# A nanobody against a haloacid dehalogenase, one mutation at a time

The starting design was a nanobody of 124 residues, set against a haloacid dehalogenase from Fastidiosibacteraceae. Every structure and every binding effect described here was computed, and none was measured.

Target sequence, possibly one domain of the protein: MIYIHPKTQALIFDCDGTIADTMVIHNEAWHTIAQRYRFNLSPDELAHYNGIPTLQILQMLTTSEDKKRFDLHKMVHEKENLAEEKMDRVIAIQPVLDLINRYHQKLPMVVISGGMRRNVVKTLEALDIASHFEFIITADDDHPTKDTPEAFTLIADRLGVDHDKCHVFEDGKPGLINAVKANMMVTDIRTFYP

Starting nanobody: QVQLQESGGGLVQAGGSLKLSCTASGLTLSSYRMGWFRQIARKKREFVASIQRFSDVTNYLDSVKGRFIISRDDAKNTLYLQMNSLKPEDTAVYYCAAIPPGGDFRNPDSYDYWGQGTQVTVSS

A model of the two together, with the target as the first chain:
Amino acid sequence: MIYIHPKTQALIFDCDGTIADTMVIHNEAWHTIAQRYRFNLSPDELAHYNGIPTLQILQMLTTSEDKKRFDLHKMVHEKENLAEEKMDRVIAIQPVLDLINRYHQKLPMVVISGGMRRNVVKTLEALDIASHFEFIITADDDHPTKDTPEAFTLIADRLGVDHDKCHVFEDGKPGLINAVKANMMVTDIRTFYP
Amino acid sequence: QVQLQESGGGLVQAGGSLKLSCTASGLTLSSYRMGWFRQIARKKREFVASIQRFSDVTNYLDSVKGRFIISRDDAKNTLYLQMNSLKPEDTAVYYCAAIPPGGDFRNPDSYDYWGQGTQVTVSS
């Protein structure tokens, strides 16, 4: 069972690897793209960028010469389309789903994800929880990425909640680090994996 | 047809209290973040208070914090503003308003639905 502090006034969730057991789907899509475009992408690099939007990851991984040869936006669409093809079989990370249902209509809840809106929304709809959230932030939005604390502080400001009364649930290192830098309570969901 | 109707305004002496009500029809309060705004003639509407769809999260204009209490009664589909320790500078037309979840609740331009307003006049 996941516990929250009694002072908590808002819950902020990652989607992939936190709400939904979808990291295998995304890792398979990355493997396909890396093979298709003949670049290296190690498991350690994928773990390092967990939670960062696909376009930004590609920008970080590609050289100036690669950018002259590759259409990064096309690669984003290809990777996200590969992931989308498998989203109808989404399995929840049950301790997180139980937490969301426990606080539904009791605390405001928000999703912030590095994935594209169509995939994030499809995932939440498959779990019958899309309507449980005040709003959903995705890679499609003009919002700071999770490699900065502003990704989280702007959510708190938008909710009208003090930063130290927000609780972030994440499985990715950038989100975990920057939620702490945002002065928020943080739970690493990987500790609840079977 | 969505309608928000304010009541409870009037004339009160400084230091006194008033309780405003806002009854909604065609709109379920629990689906929206609700707010109160006030307007002095020819000025922009000023944010006063808001309440999340869940009654535990509220926000106030600094000058009314501790004096005003926003609340709601879901069974009556009614929003309230308890105004205590009223001052002459609180004199204004007070409006209730509804904004979808996640909107910019301090910005009056972000609100979809507005009441007609109720006059509050605080005499010295």
């Amino acid at each position: 069972m996941i516990y929250i502090h009694p002072k908590t006034q808002a819950l902020i969730f990652d989607c992939d690897g936190t709400i939904a057991d979808t990291m295998v789907i995304h890792n398979e899509a990355w493997h396909t793209i890396a093979q298709r475009y003949r670049f290296n992408l190690s498991p350690d690099e994928l773990a390092h960028y967990n939670g960062i939007p696909t376009l930004q990851i590609l920008q970080m991984l590609t050289t100036s010469e690669d950018k002259k040869r590759f259409d990064l936006h096309k690669m984003v669409h290809e990777k996200e389309n590969l992931a989308e093809e498998k989203m109808d079989r989404v399995i929840a990370i049950q301790p997180v789903l139980d937490l969301i249902n426990r606080y539904h209509q009791k605390l405001p809840m928000v999703v912030i994800s590095g994935g594209m809106r169509r995939n994030v929304v499809k995932t939440l709809e498959a779990l019958d929880i899309a309507s449980h959230f005040e709003f959903i932030i995705t890679a499609d939005d003009d919002h700071p990425t999770k490699d900065t604390p502003e990704a989280f502080t702007l959510i708190a400001d938008r909710l009208g909640v003090d930063h130290d009364k927000c609780h972030v649930f994440e499985d990715g290192k950038p989100g975990l680090i920057n939620a702490v830098k945002a002065n928020m309570m943080v739970t690493d969901i990987r500790t609840f994996y079977p | 047809q969505v309608q928000l109707q304010e009541s409870g305004g009037g004339l009160v002496q400084a230091g006194g209290s008033l309780k405003l009500s806002c009854t909604a029809s065609g709109l379920t309060l629990s689906s929206y973040r609700m707010g109160w705004f006030r307007q002095i003639a020819r000025k922009k509407r000023e944010f006063v208070a808001s309440i999340q769809r869940f009654s535990d999260v509220t926000n106030y204009l600094d000058s009314v914090k501790g004096r005003f209490i926003i609340s709601r009664d879901d069974a009556k589909n009614t929003l309230y503003l308890q105004m205590n320790s009223l001052k002459p500078e609180d004199t204004a037309v007070y409006y209730c308003a509804a904004i979808p979840p996640g909107g910019d609740f301090r910005n009056p331009d972000s609100y979809d639905y507005w009441g007609q307003g109720t006059q509050v006049t605080v005499s010295s």

Residues are numbered sequentially along each chain, with no antibody numbering scheme. The nanobody sat across several target loops and a helical stretch running from Asp157 to Leu159. From its CDR1, Arg33 hydrogen-bonded to the backbone of target Leu159. In CDR2, Gln52 did the same, Arg53 formed a salt bridge with target Glu134, and Asn59 leaned against target Gly160 and hydrogen-bonded to its backbone. In the same loop, Phe54 lay against the target's Gln105 and Lys106, and Val57 against its Gln9.

CDR3 completed the picture. Its Pro101 rested on target Glu134, the backbone of its Gly102 hydrogen-bonded to target Arg158, and its Phe105 covered target Gly160. This design was the first running best.

## 1. V57I

The V57I mutant was expected to be a stronger binder than the starting design. Valine at this CDR2 position had rested against target Gln9. Isoleucine kept that contact and also reached the target's Pro108 and Val161. It has the same branched, nonpolar character with an extra carbon, which probably let it fill space beside those hydrophobic side chains. The mutation was carried forward into the new running best.

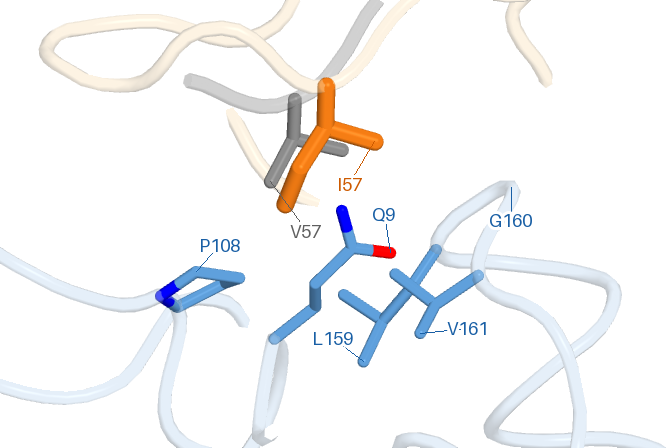
V57I beside target Gln9, Pro108, Leu159, Gly160 and Val161, with the old side chain in gray, the new one in orange and target residues in blue. These views use one predicted model apiece and draw its polar contacts as dashes; the description keeps to bonds found in a majority of the models.

## 2. Q52H

With Q52H, also in CDR2, the design was expected to be a stronger binder than the running best. In the Ile57 background, Gln52 only grazed the target's Pro108, Glu134 and Leu159. Histidine settled against Pro108 and Glu134 and made a hydrogen bond to the glutamate. Its compact ring offers both a flat face and a polar edge, which plausibly suited a spot between a proline and an acid. The running best now carried V57I+Q52H.

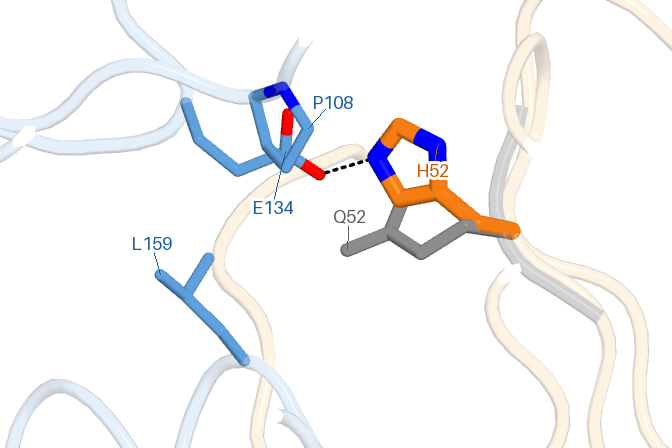
Q52H with target Pro108, Glu134 and Leu159.

## 3. R53I

R53I gave a mutant expected to be a much weaker binder than the running best. Arg53, in CDR2, had formed the salt bridge with target Glu134. With isoleucine there, the complex could not be modelled reliably, so we had no new contacts to read. A shorter, uncharged side chain cannot pair with a carboxylate, and losing that pairing was the likely cause. Arginine stayed.

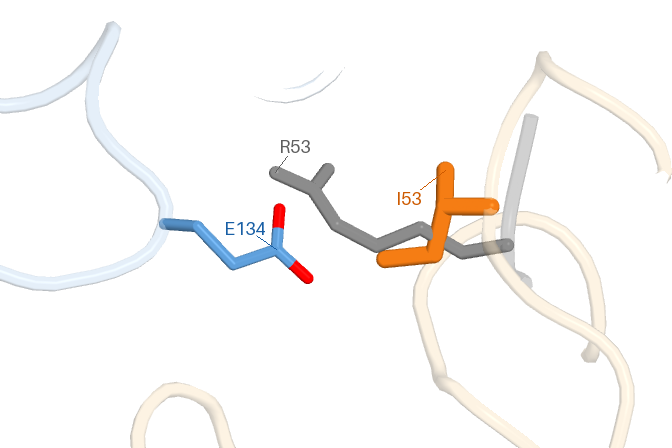
R53I near target Glu134, with the mutant laid onto the earlier design's pose.

## 4. R33Y

In CDR1, R33Y was expected to make the nanobody a weaker binder. Arg33 had hydrogen-bonded to the backbone of target Leu159, whereas tyrosine bonded to target Glu134 instead. That exchange seems to have been unequal. Carbonyls at the end of a helix are good partners for a positive side chain, and Glu134 was already engaged by the binder's His52 and Arg53. The mutation was dropped.

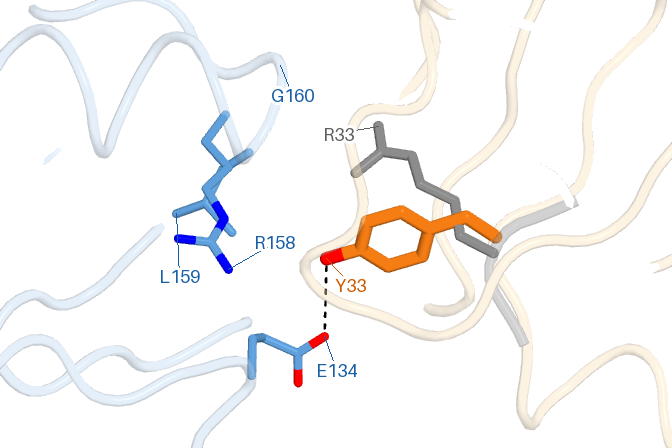
R33Y with target Glu134, Arg158, Leu159 and Gly160.

## 5. F105S

A far weaker binder was expected from F105S, in CDR3. The binder's Phe105 had lain over target Gly160, and the serine mutant had no dependable placement on the target. Glycine has no side chain, so it leaves a patch of backbone open for a flat ring to cover. A small, polar serine presumably could not replace that surface. The running best kept its phenylalanine.

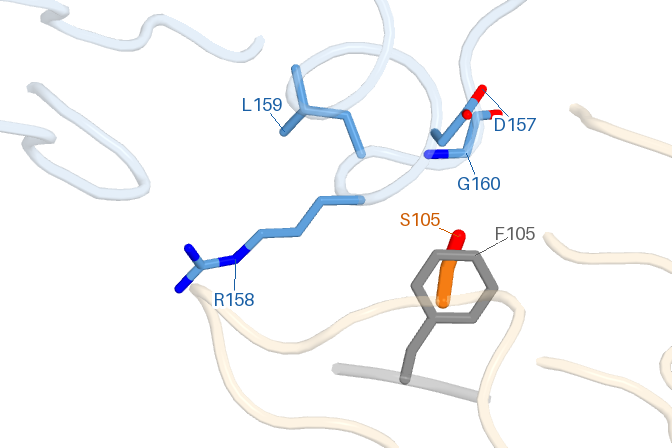
F105S with target Asp157, Arg158, Leu159 and Gly160.

## 6. F105V

The F105V mutant was expected to be a much weaker binder than the running best. In place of the ring's contact with target Gly160, valine touched target Leu159 and made a hydrogen bond from its own backbone to that of target Arg158. The binder's Asp104 also came against Arg158.

Elsewhere, binder Ile57 lost target Val161, and binder Pro101 lost target Glu134. This suggested that the interface had shifted without the ring, and that hydrophobic character alone was not enough here. Valine was not retained.

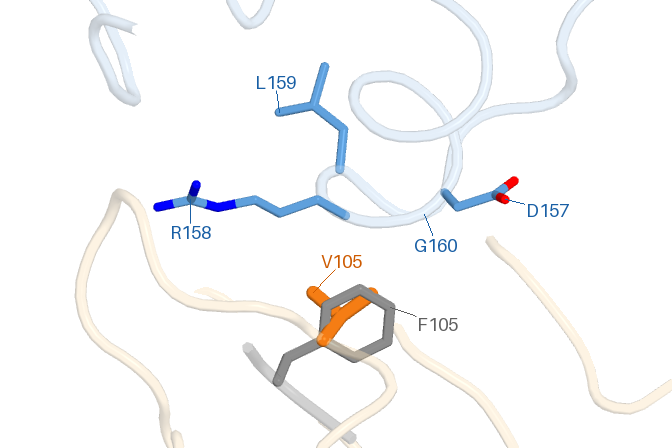
F105V with target Asp157, Arg158, Leu159 and Gly160.

## 7. N59R

Back in CDR2, N59R yielded what was expected to be a weaker binder. Asn59 had sat against target Gly160 and hydrogen-bonded to its backbone. Arginine did both, and added a contact with target Val161 and a salt bridge with target Asp162. The contacts therefore did not explain the result. One possibility is that ordering a long, flexible side chain and stripping water from its charge cost more than the bridge returned. Asparagine remained.

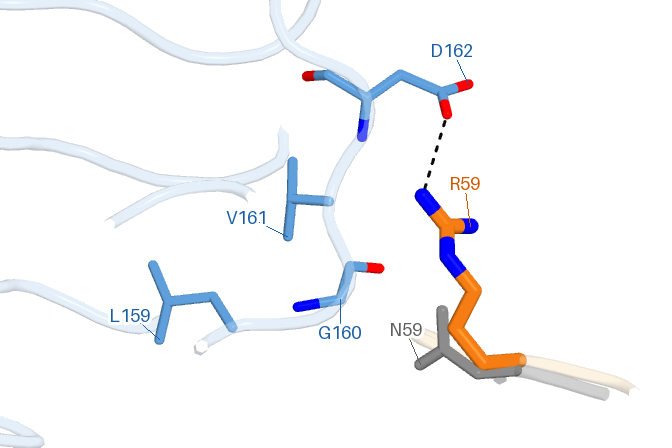
N59R with target Leu159, Gly160, Val161 and Asp162.

## 8. F54H

The F54H mutant was expected to be a weaker binder. In the running best, this CDR2 phenylalanine stretched along the target loop of Gln105, Lys106, Leu107 and Pro108. Histidine held on to Gln105 alone. Its smaller, more polar ring was probably a poorer match for the nonpolar surface that the loop presented, and the mutation was set aside.

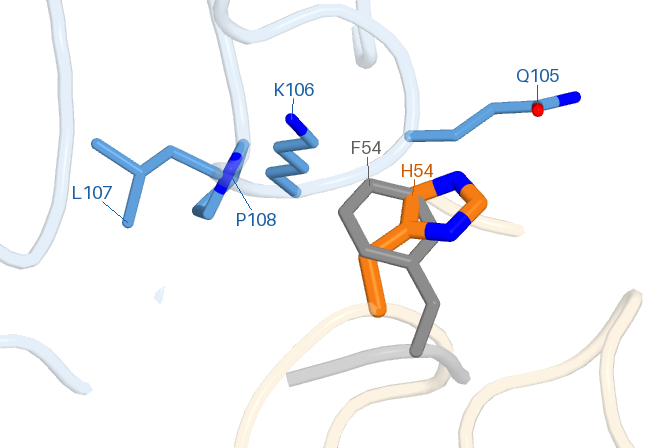
F54H with target Gln105, Lys106, Leu107 and Pro108.

## 9. F105N

With F105N in CDR3, we had a mutant expected to be a far weaker binder. Asparagine touched target Gly160, as phenylalanine had, and added a contact with target Leu159 and a main-chain hydrogen bond with the backbone of target Arg158. However, binder Ile57 again lost target Val161. Merely reaching Gly160 did not suffice, it seemed. Taken with serine and valine, the result pointed to a need for the broad aromatic ring, which stayed in place.

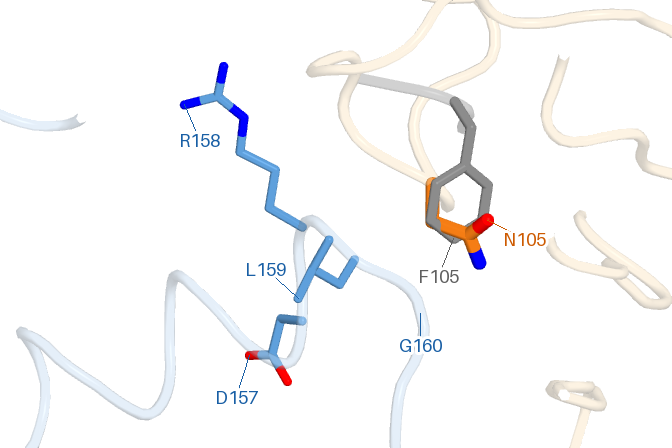
F105N with target Asp157, Arg158, Leu159 and Gly160.

## 10. H52W

H52W was expected to turn the running best into a much weaker binder. Like histidine, tryptophan at this CDR2 position lay against target Pro108 and Glu134, and it extended to target Leu159 as well. The hydrogen bond to Glu134, though, was gone. The larger ring may have crowded the site and covered the acid without satisfying it. Histidine was kept.

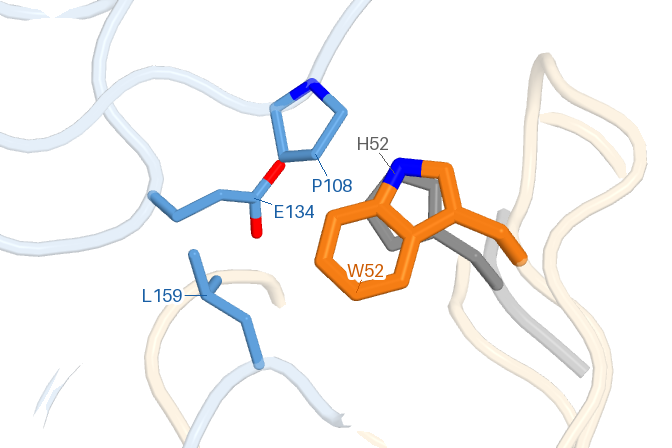
H52W with target Pro108, Glu134 and Leu159.

## 11. H52L

The expectation for H52L was a weaker binder than the running best. Leucine preserved histidine's contact with target Pro108, but neither touched target Glu134 nor bonded to it. A pure hydrocarbon can suit the proline and has nothing to offer a carboxylate, so it probably served only part of the site. It was not carried forward.

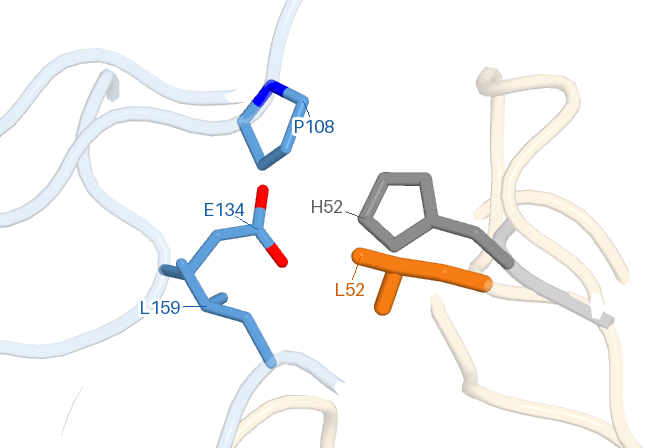
H52L with target Pro108, Glu134 and Leu159.

## 12. H52K

The H52K mutant was expected to be a much weaker binder. Histidine had fitted against target Pro108 and hydrogen-bonded to target Glu134, while lysine left the docking too uncertain to interpret. A positive charge might seem natural beside a glutamate, but lysine lacks a flat ring, and it would have joined the binder's nearby Arg33 and Arg53. Poor shape or crowded charge could have been responsible. The running best was unchanged.

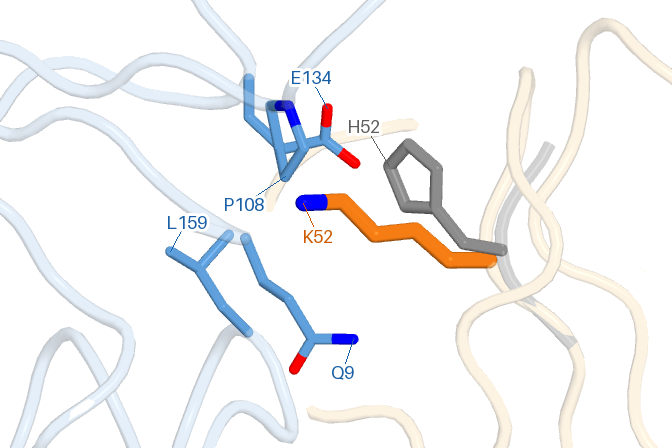
H52K near target Gln9, Pro108, Glu134 and Leu159, with the mutant laid onto the earlier design's pose.

## 13. H52I

From H52I came a design expected to be a weaker binder. Isoleucine retained histidine's contacts with target Pro108 and Glu134, without the hydrogen bond. Close by, binder Phe54 came away from the target's Lys106, Leu107 and Pro108, perhaps because branching near the backbone disturbed CDR2. None of the other residues seen at position 52 had reproduced histidine's combination of packing and a bond to Glu134, and histidine stayed.

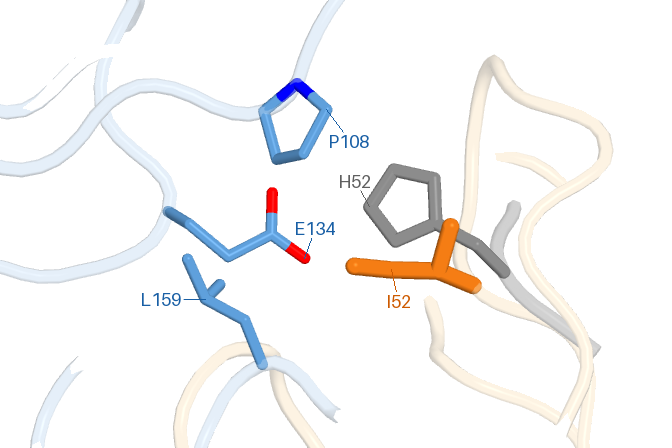
H52I with target Pro108, Glu134 and Leu159.

## 14. N59K

N59K, in CDR2, was expected to give a weaker binder. Lysine remained against target Gly160 and formed a salt bridge with target Asp162, but gave up asparagine's hydrogen bond to the Gly160 backbone. That loss could not be the whole story, since arginine had kept the bond and also fallen behind. More likely, this position preferred a short, neutral side chain to a long, charged one. The mutation was discarded.

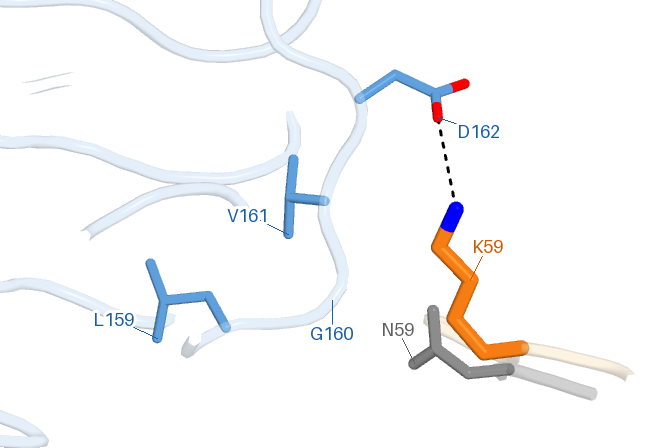
N59K with target Leu159, Gly160, Val161 and Asp162.

## 15. G103E

The G103E mutant was expected to be about as strong a binder as the running best. Gly103, in CDR3, only brushed target Arg158, and glutamate did no more. Although the charges were complementary, no salt bridge appeared, so the new side chain probably faced mostly solvent. The running best kept glycine.

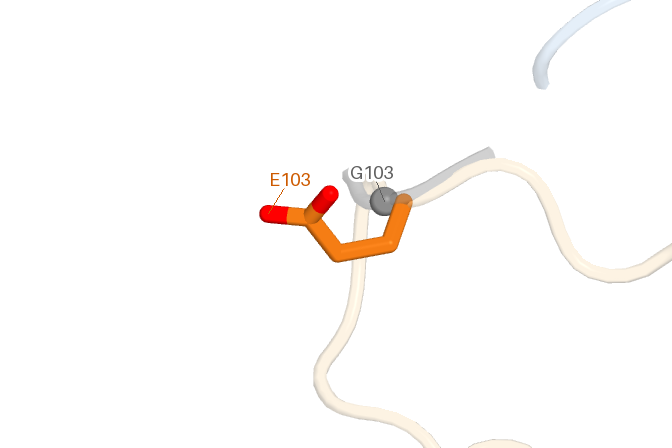
G103E, with no target residue close enough to be drawn.

## 16. S55T

After S55T, the design was expected to be neither a stronger nor a weaker binder to any clear degree. Ser55, in CDR2, had been in faint contact with target Lys106 and Pro108. Threonine skimmed these and target Leu107, while binder Phe54 lost its contact with Pro108. The added methyl group apparently adjusted the edge of the interface without a net gain. Serine was retained.

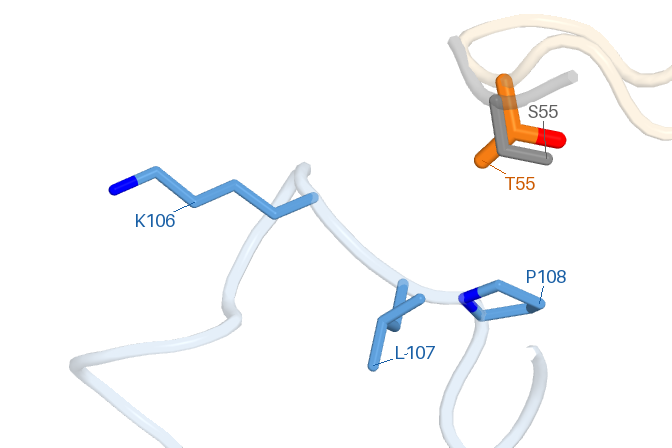
S55T with target Lys106, Leu107 and Pro108.

## 17. F54R

With F54R, the nanobody was expected to be a weaker binder. Phenylalanine at this CDR2 position had spanned the target loop from Gln105 to Pro108, and arginine, like histidine, met only Gln105. Its charge may have been unwelcome near target Lys106, but the simpler inference covering both mutants was that this loop favored a broad, nonpolar ring. Phenylalanine stayed.

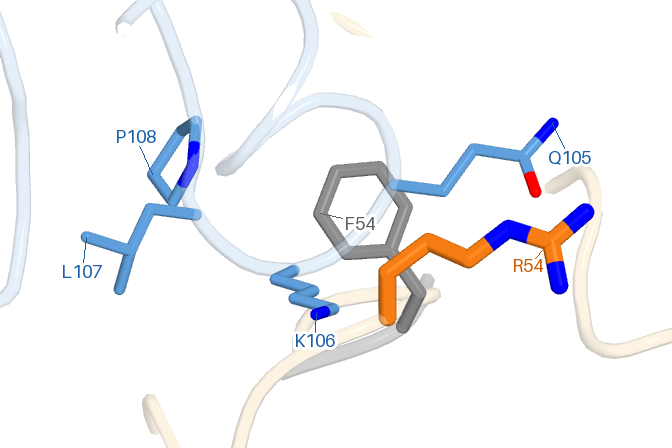
F54R with target Gln105, Lys106, Leu107 and Pro108.

## The best design and what the target wants

The overall best design was V57I+Q52H, which was expected to be a much stronger binder than the start. Its interface was predicted with confidence and also included a hydrogen bond from binder Arg106 to the backbone of target Asp157.

Final nanobody: QVQLQESGGGLVQAGGSLKLSCTASGLTLSSYRMGWFRQIARKKREFVASIHRFSDITNYLDSVKGRFIISRDDAKNTLYLQMNSLKPEDTAVYYCAAIPPGGDFRNPDSYDYWGQGTQVTVSS

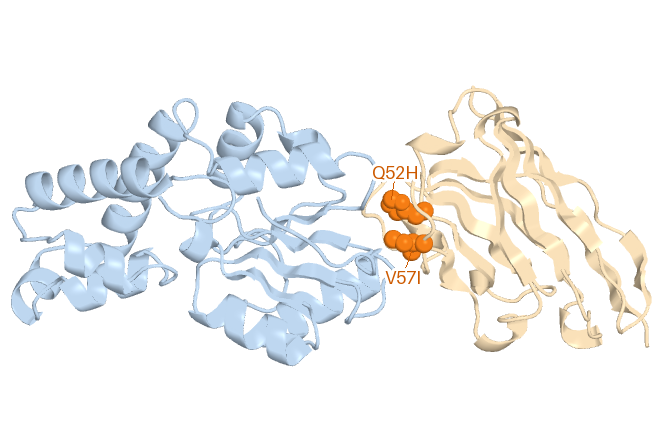
The whole final complex, with the target in pale blue, the binder in pale orange and the side chains that differ from the start as orange spheres.

The predictions favored nonpolar side chains of the right shape over the target's loops. In the binder, that meant isoleucine at 57 against target Gln9, Pro108 and Val161, phenylalanine at 54 along the loop from target Gln105 to Pro108, and phenylalanine at 105 over target Gly160.

They also favored specific polar partners. Target Glu134 was best served by a compact, hydrogen-bonding histidine at binder position 52 and a salt bridge from binder Arg53. The target backbone at Leu159 and Gly160 suited the binder's Arg33 and its short, neutral Asn59. Binder Pro101, Gly102 and Arg106 made contacts too, but were never varied, while the mutations at peripheral positions 55 and 103 made little difference.

The changes to avoid most, by these predictions, were a smaller side chain at binder position 105, loss of the arginine at 53, and tryptophan or lysine at 52. Aliphatic residues at 52, more polar ones at 54, tyrosine at 33 and long cations at 59 carried lesser penalties. On this surface, an extra contact or salt bridge did not guarantee stronger predicted binding, and the gains came from modest changes that fitted the space available.